Reading a minibinder interface on 4-oxalocrotonate tautomerase

A glutamate stands among small alanines on a helix of our target, the bacterial enzyme 4-oxalocrotonate tautomerase. The site spans this helix and another bearing aspartates. Every structure and outcome here comes from prediction, so real binding may differ.

Target: MPITVTTPRGELTEVGERTILPALTEALIAASGATGNAFFTRIVGGTVHVLDPSAVYAGGVNRPVVMVELKLPNIGLPDAASRAAFIAAATDIVDACAVEGHDREDTWVNILNAPDGGWGIGGVAYTGEALIAAVGAAAQLADAR

Starting binder, 63 residues: MEELLRRMRGRPSPRGLVFADLAAARYEGDRERERILEEILRRFRDASDEEIYRLVEEFVRRQ

This is the structural model for those sequences.
Amino acid sequence: MPITVTTPRGELTEVGERTILPALTEALIAASGATGNAFFTRIVGGTVHVLDPSAVYAGGVNRPVVMVELKLPNIGLPDAASRAAFIAAATDIVDACAVEGHDREDTWVNILNAPDGGWGIGGVAYTGEALIAAVGAAAQLADAR
Amino acid sequence: MEELLRRMRGRPSPRGLVFADLAAARYEGDRERERILEEILRRFRDASDEEIYRLVEEFVRRQ
């Protein structure tokens, strides 16, 4: 489940650039109710894209915006409360990782769900049903320990 | 932990700040802070924001 952070250089601190994805990973796991699930955790990944500030625009104006994009299978974060929980936590994480004076309104968080069967891992096209089964099996193994 | 508490003041939802500080503690190799923050998150999975604030405050006082 890729989490993509796109930011102009200088808007996040050096520590923030190194810590934002670990923090967003925890936020996604928590919002998904998947704490302690090894399969779920293993498939959460992401990238930080630090761009030249001249490449970042809002309203047609060159200015800083931090953009967080979360891609999920069709069954990921299926209700408004879980989506709101991730968006709120992600926005606060960016605030913690950003330089002083970063405007909270300049943090944009989007959630994108793939259609059923559009979730490829290791050459396997996962359905929502197959992913639910894999997450459920990992949870049962954790409980048996 | 005093820095986390200072950043949390005036915020309605501190959960993201706890996640970020846990990530920072792991990055810095601060094992004690990591342990404390993991315990806070474990206790407050279903807790209100006020309860999270109070627990962080308690850990600050005991350190």

The starting binder faces the site mainly with its second helix and the preceding loop. It is our first lead, and each mutant is built from and compared with the current lead.

1. Problem: Binder R26 forms a salt bridge with target E26, and binder Y27 rests against target V15, R18 and T19. True or false: R26Q with Y27R strengthens predicted binding. Solution: False; it gets much weaker, and the binder has no reliable placement. Glutamine lacks the bridge's charge, and arginine may be repelled by target R18; either could be responsible.

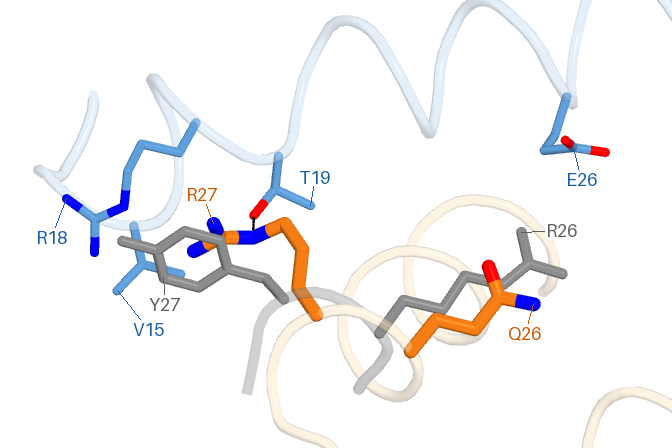
Y27R and R26Q near target V15, R18, T19 and E26, with old side chains gray, new ones orange and target residues blue. The close-ups each come from a single predicted structure, whose polar contacts are dashed; the text counts only contacts that most of the models share.

2. Problem: Binder R7 grazes target A96, while binder A23 nestles against target T19 and A23. What are R7Q and A23K likely to do to binding? Solution: Likely diminish it sharply, leaving the pose uncertain. A long, charged lysine may not fit where a methyl group sat, though R7Q could contribute.

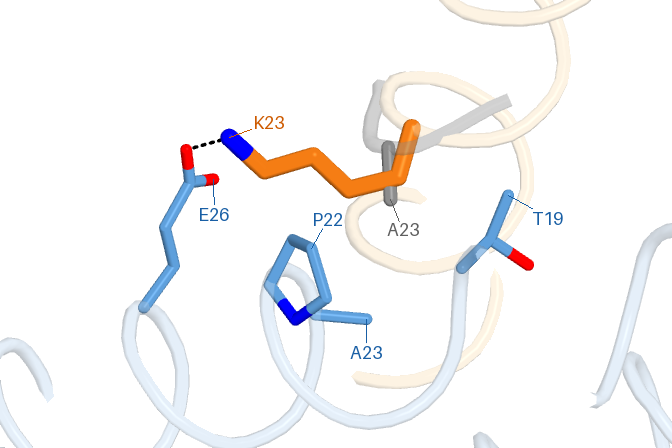
A23K near target T19, P22, A23 and E26.

3. Problem: Binder L17 leans on target D92, and binder Y27 covers target V15, R18 and T19. If we make L17Q and Y27K, do we lose predicted affinity? Solution: Yes, it falls, and no dependable pose emerges. Both changes replace broad packing surfaces with flexible polar chains, so either may be at fault.

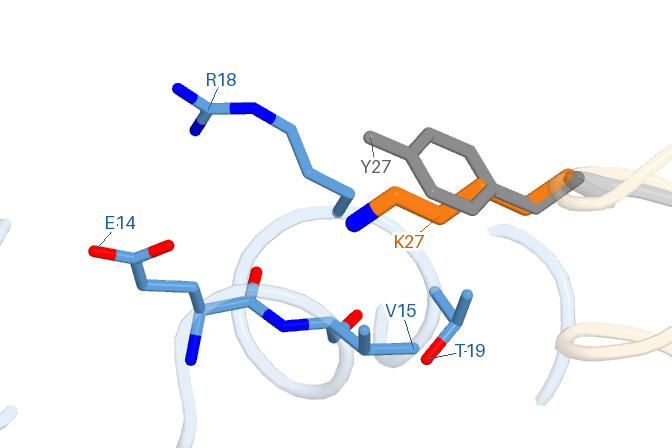
Y27K, laid onto the earlier design's pose, near target E14, V15, R18 and T19.

4. Problem: Binder Y27 lies against the positively charged target R18, as well as V15 and T19. True or false: Y27E strengthens predicted binding. Solution: False; it gets weaker, with no settled pose. This single change suggests that the tyrosine's packing is worth more than a possible charge pair with R18.

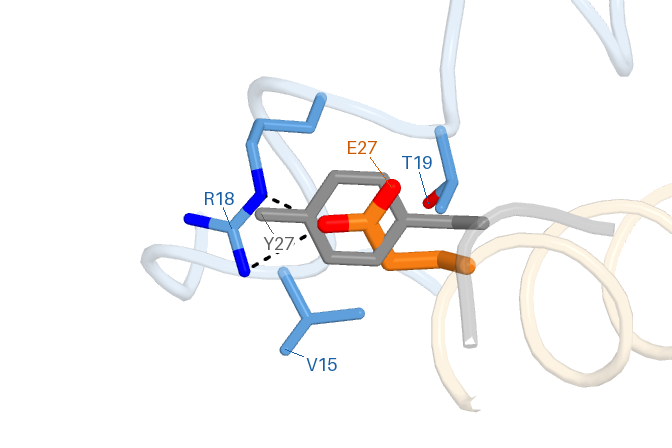
Y27E near target V15, R18 and T19.

5. Problem: Binder S13 brushes target D92, binder G16 skims target A89, D92 and I93, and binder A24 just reaches target T19. What are S13A, G16E and A24L likely to do? Solution: Likely diminish binding, and the placement becomes doubtful. G16E is a plausible cause, adding bulk and negative charge beside target D92, but it is not tested alone.

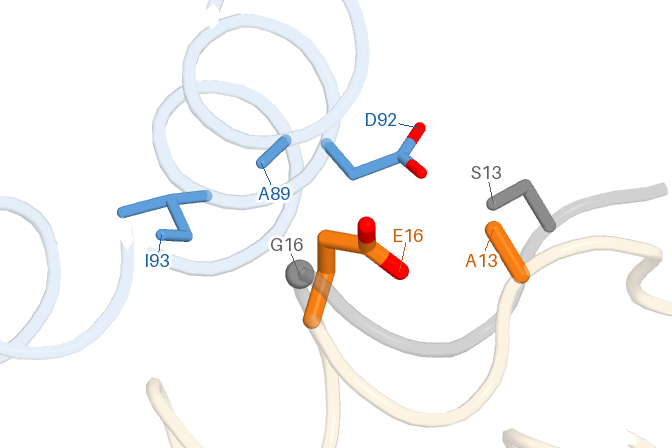
G16E and S13A near target A89, D92 and I93.

6. Problem: Binder A23 and Y27 both touch target T19, the alanine also meeting target A23 and the tyrosine V15 and R18. If we make A23F and Y27Q, do we lose predicted affinity? Solution: Yes, it falls, and the pose is unreliable. Phenylalanine may crowd a close approach between helices, while glutamine gives up the tyrosine's flat surface.

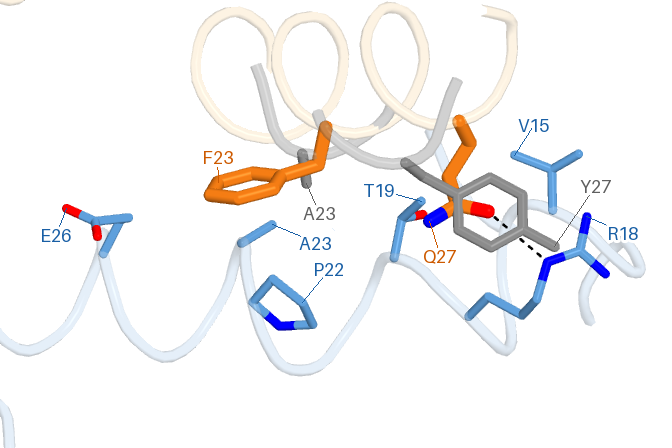
A23F and Y27Q near target V15, R18, T19, P22, A23 and E26.

7. Problem: Binder G16 lightly touches target A89, D92 and I93, binder A20 grazes target A23 and A96, and binder Y27 covers its usual patch. True or false: G16A, A20G and Y27L strengthen predicted binding. Solution: False; it weakens, without a trustworthy pose. Leucine may not replace a ring, but a helix-loosening glycine at 20 or crowding at 16 could also explain it.

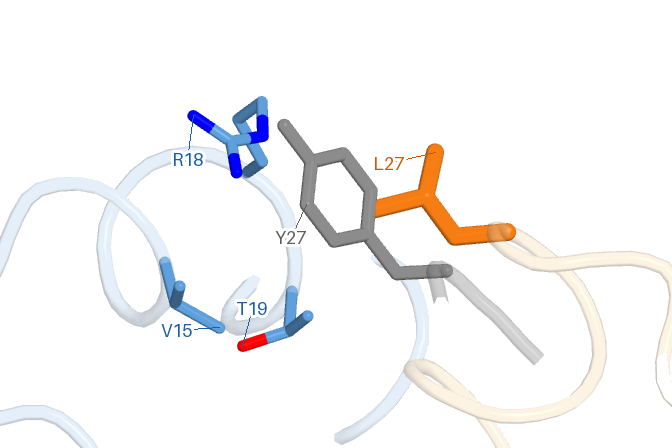
Y27L near target V15, R18 and T19.

8. Problem: Binder F19 lies across target A23, E26, A27 and A30, binder R26 pairs with target E26, and binder R7 brushes target A96. What are R7H, F19W and R26L likely to do? Solution: Likely diminish binding, with the pose left unresolved. Tryptophan may be too large here, and leucine cannot form the salt bridge; their effects cannot be separated.

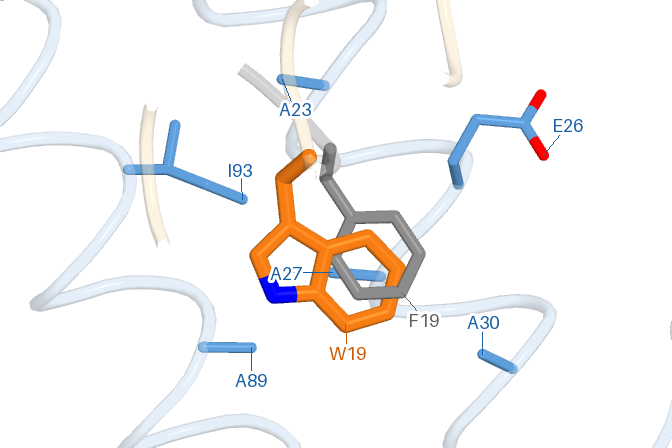
F19W near target A23, E26, A27, A30, A89 and I93.

9. Problem: Binder R11 bridges to target D92 and D95, close to the similarly charged target R104, and binder R26 bridges to target E26. If we make R11A and R26Y, do we lose predicted affinity? Solution: Yes, it falls steeply, and no credible pose remains. Removing both positive charges probably leaves these target acids without partners.

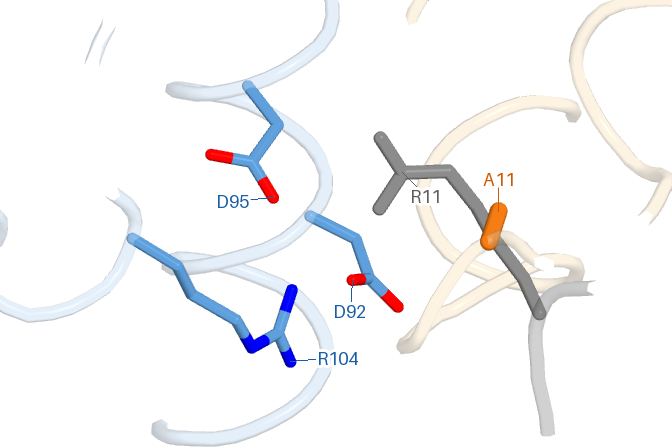
R11A, laid onto the earlier design's pose, near target D92, D95 and R104.

10. Problem: Binder F19 sits over target A23, E26, A27 and A30. True or false: F19Y strengthens predicted binding. Solution: False; it is essentially unchanged. Tyrosine keeps target A23, E26 and A27, and trades A30 for A89 and I93. The shared ring probably does the work, with the hydroxyl merely tolerated.

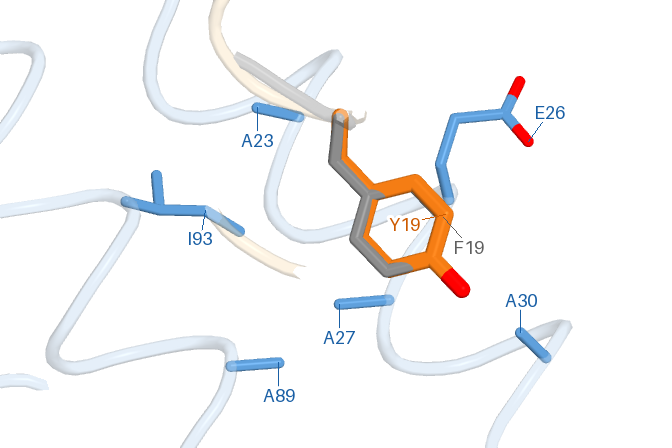
F19Y near target A23, E26, A27, A30, A89 and I93.

11. Problem: The lead still has F19 over that alanine-rich patch, and its E51, in the fourth helix, has no lasting target contact. What are F19Y and E51D likely to do to binding? Solution: Likely nothing. Tyrosine meets target A23, E26, A27 and I93, while the aspartate keeps the same charge and stays off the interface. Neither is carried forward.

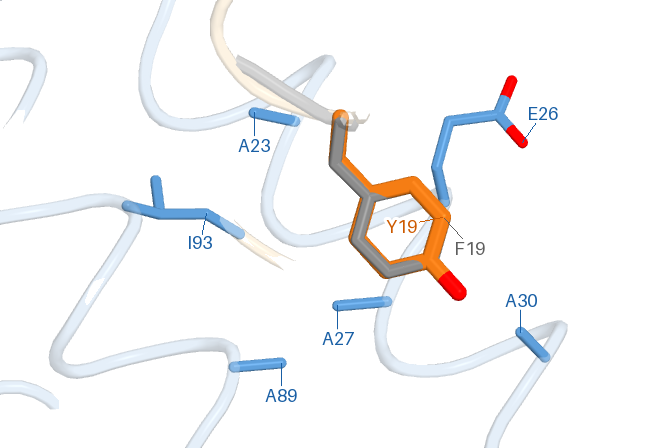
F19Y in this mutant, near target A23, E26, A27, A30, A89 and I93.

12. Problem: Binder P14, in the loop before the second helix, makes no consistent contact with the target. If we make P14S, do we lose predicted affinity? Solution: No, we gain it, and this mutant becomes the current lead. Serine only grazes target D92, which hardly explains the gain; replacing a rigid proline may let the loop settle better.

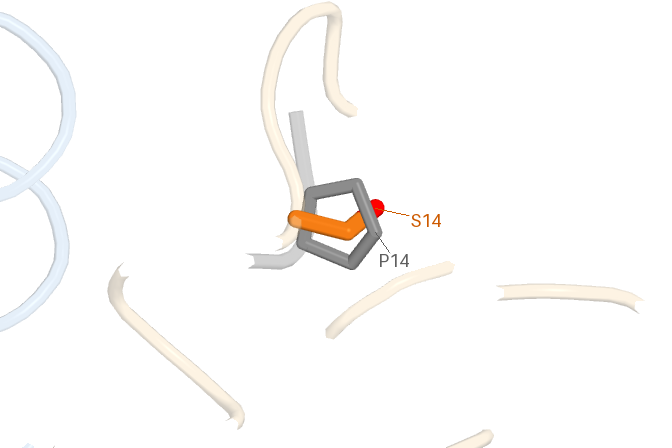
P14S, with no target residue close enough to be drawn.

13. Problem: Binder L17 rests against target D92. True or false: L17Y strengthens predicted binding. Solution: False; it is essentially unchanged, so leucine stays. Tyrosine lies against target D92, D95 and A96 and hydrogen-bonds to D95 and R104. Those bonds may only repay the cost of displacing water from charged groups.

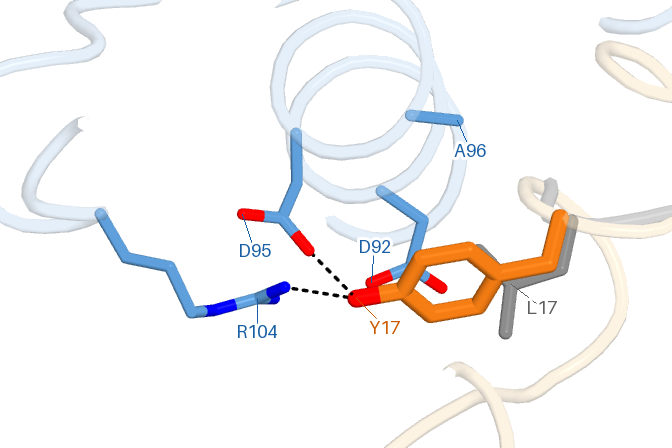
L17Y near target D92, D95, A96 and R104.

14. Problem: Binder G16 skims target A89, D92 and I93, binder R26 pairs with target E26, and binder R45, in a later loop, lies against target T35. What are G16E, R26Q and R45K likely to do? Solution: Likely diminish binding greatly, with no convincing placement. The first two also appear in earlier weakened mutants, and repulsion from target D92 and the lost salt bridge are both plausible reasons.

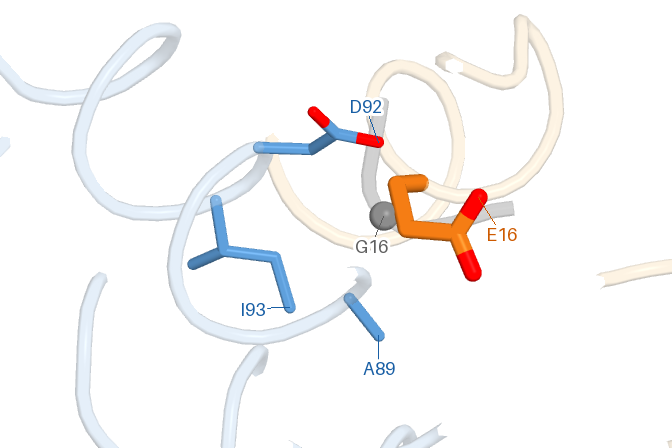
G16E near target A89, D92 and I93.

15. Problem: Binder R11 pairs with target D92 and D95, binder L17 leans on D92, and binder R45 meets target T35. If we make R11G, L17K and R45L, do we lose predicted affinity? Solution: Yes, a great deal, and the pose is indeterminate. Lysine at 17 may be unable to replace the arginine's salt bridges, though no change is isolated.

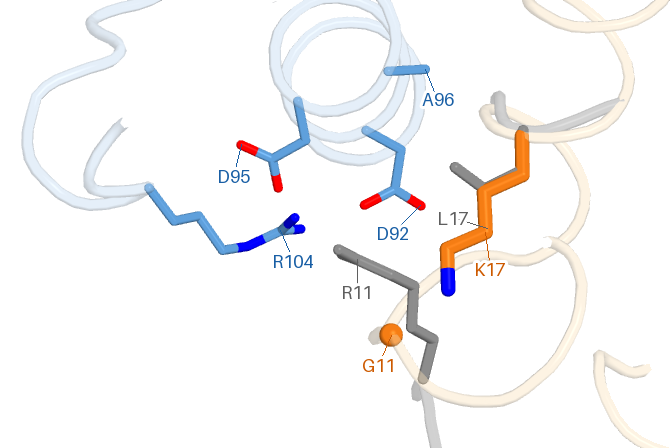
R11G and L17K near target D92, D95, A96 and R104.

16. Problem: Binder G10, in the first helix, has no regular target contact, and binder A24 just reaches target T19. True or false: G10S with A24K strengthens predicted binding. Solution: True, it improves, and both join P14S in the current lead. S10 stays off the target, while K24 brushes target V15 and T19. Binder S14 now hydrogen-bonds to target D92, and binder R11 rests against target R104 but loses its bridge to D95. The loop may be better seated, though neither change can be credited alone.

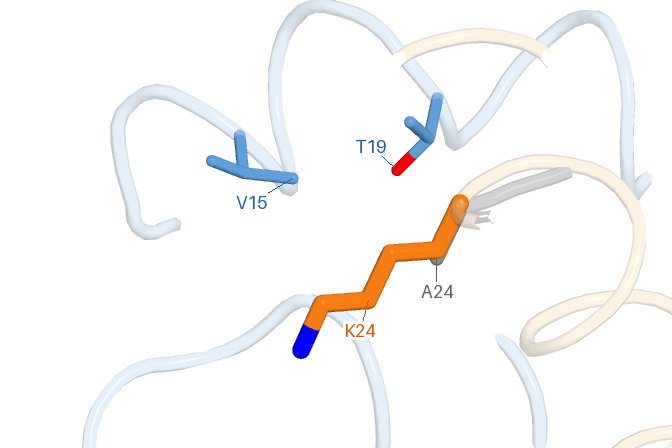
A24K near target V15 and T19.

17. Problem: Binder R26 pairs with target E26, binder Y27 covers target V15, R18 and T19, and binder R45 now only grazes target T35. What are R26A, Y27I and R45Y likely to do? Solution: Likely diminish binding severely, leaving no firm pose. As in the first mutant, the salt bridge and the ring go together, which probably loosens this end of the helix.

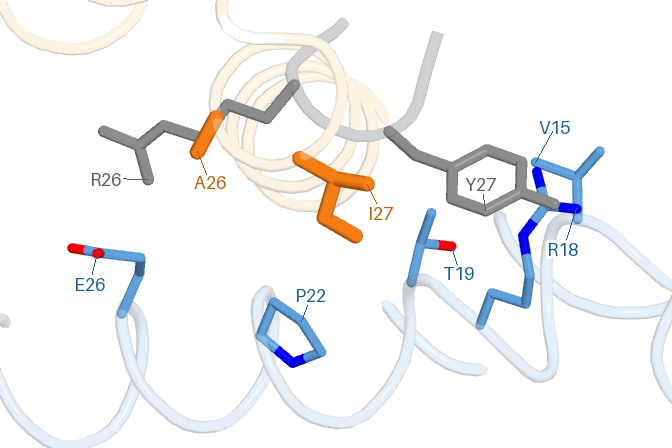
Y27I and R26A near target V15, R18, T19, P22 and E26.

18. Problem: Binder F19 now touches target A23, E26, A27, A30 and I93, binder R45 grazes target T35, and binder I52, in the fourth helix, has no steady partner on the target. If we make F19Y, R45L and I52F, do we lose predicted affinity? Solution: No, we gain a great deal, and all three are kept. Y19 retains those contacts except target A30, which L45 now covers; F52 stays off the target. Leucine suits that nonpolar spot, and phenylalanine may firm up the binder's fold. F19Y alone was neutral earlier, and R45L appeared in a much weaker mutant, so the combination may matter.

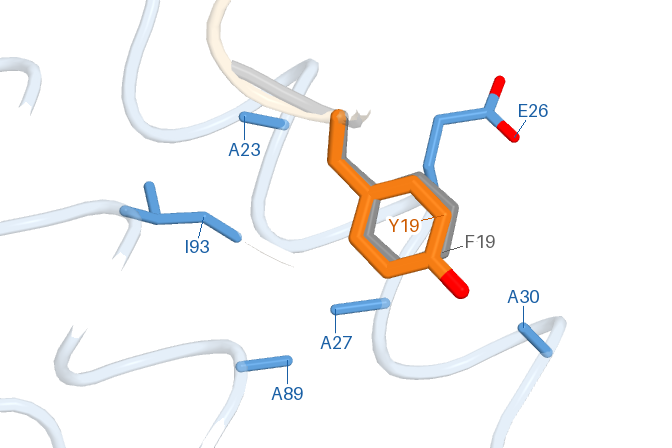
F19Y near target A23, E26, A27, A30, A89 and I93.

This mutant is the best design overall, carrying G10S, P14S, F19Y, A24K, R45L and I52F. Its modelled interface is confident, and its predicted binding is far better than the starting binder's.

Final binder: MEELLRRMRSRPSSRGLVYADLAKARYEGDRERERILEEILRRFLDASDEEFYRLVEEFVRRQ

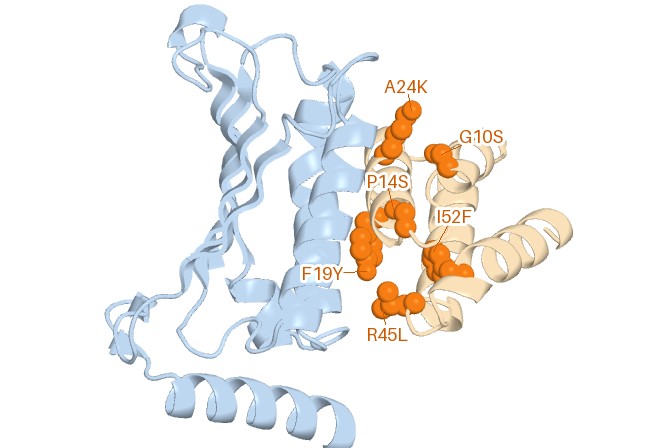
The whole final complex, with the target pale blue, the binder pale orange and side chains that differ from the start as orange spheres.

What does this target want? The predictions favor phenylalanine or tyrosine at binder 19, over target A23, E26, A27 and I93, and tyrosine at binder 27, against target V15, R18 and T19. They favor arginines at binder 11 and 26 for target D92 and E26, and small residues at binder 16, 20 and 23, where the helices approach closely, although these preferences rest on combined changes. Binder 17 accepts leucine or tyrosine. Serine is preferred to proline at binder 14, near target D92, and leucine at binder 45 covers target A30 in the best combination.

The predictions argue against replacing binder Y27 with a nonaromatic residue, removing either salt-bridging arginine, enlarging binder A23 or placing an acid at binder 16. Nor do extra hydrogen bonds guarantee stronger predicted binding.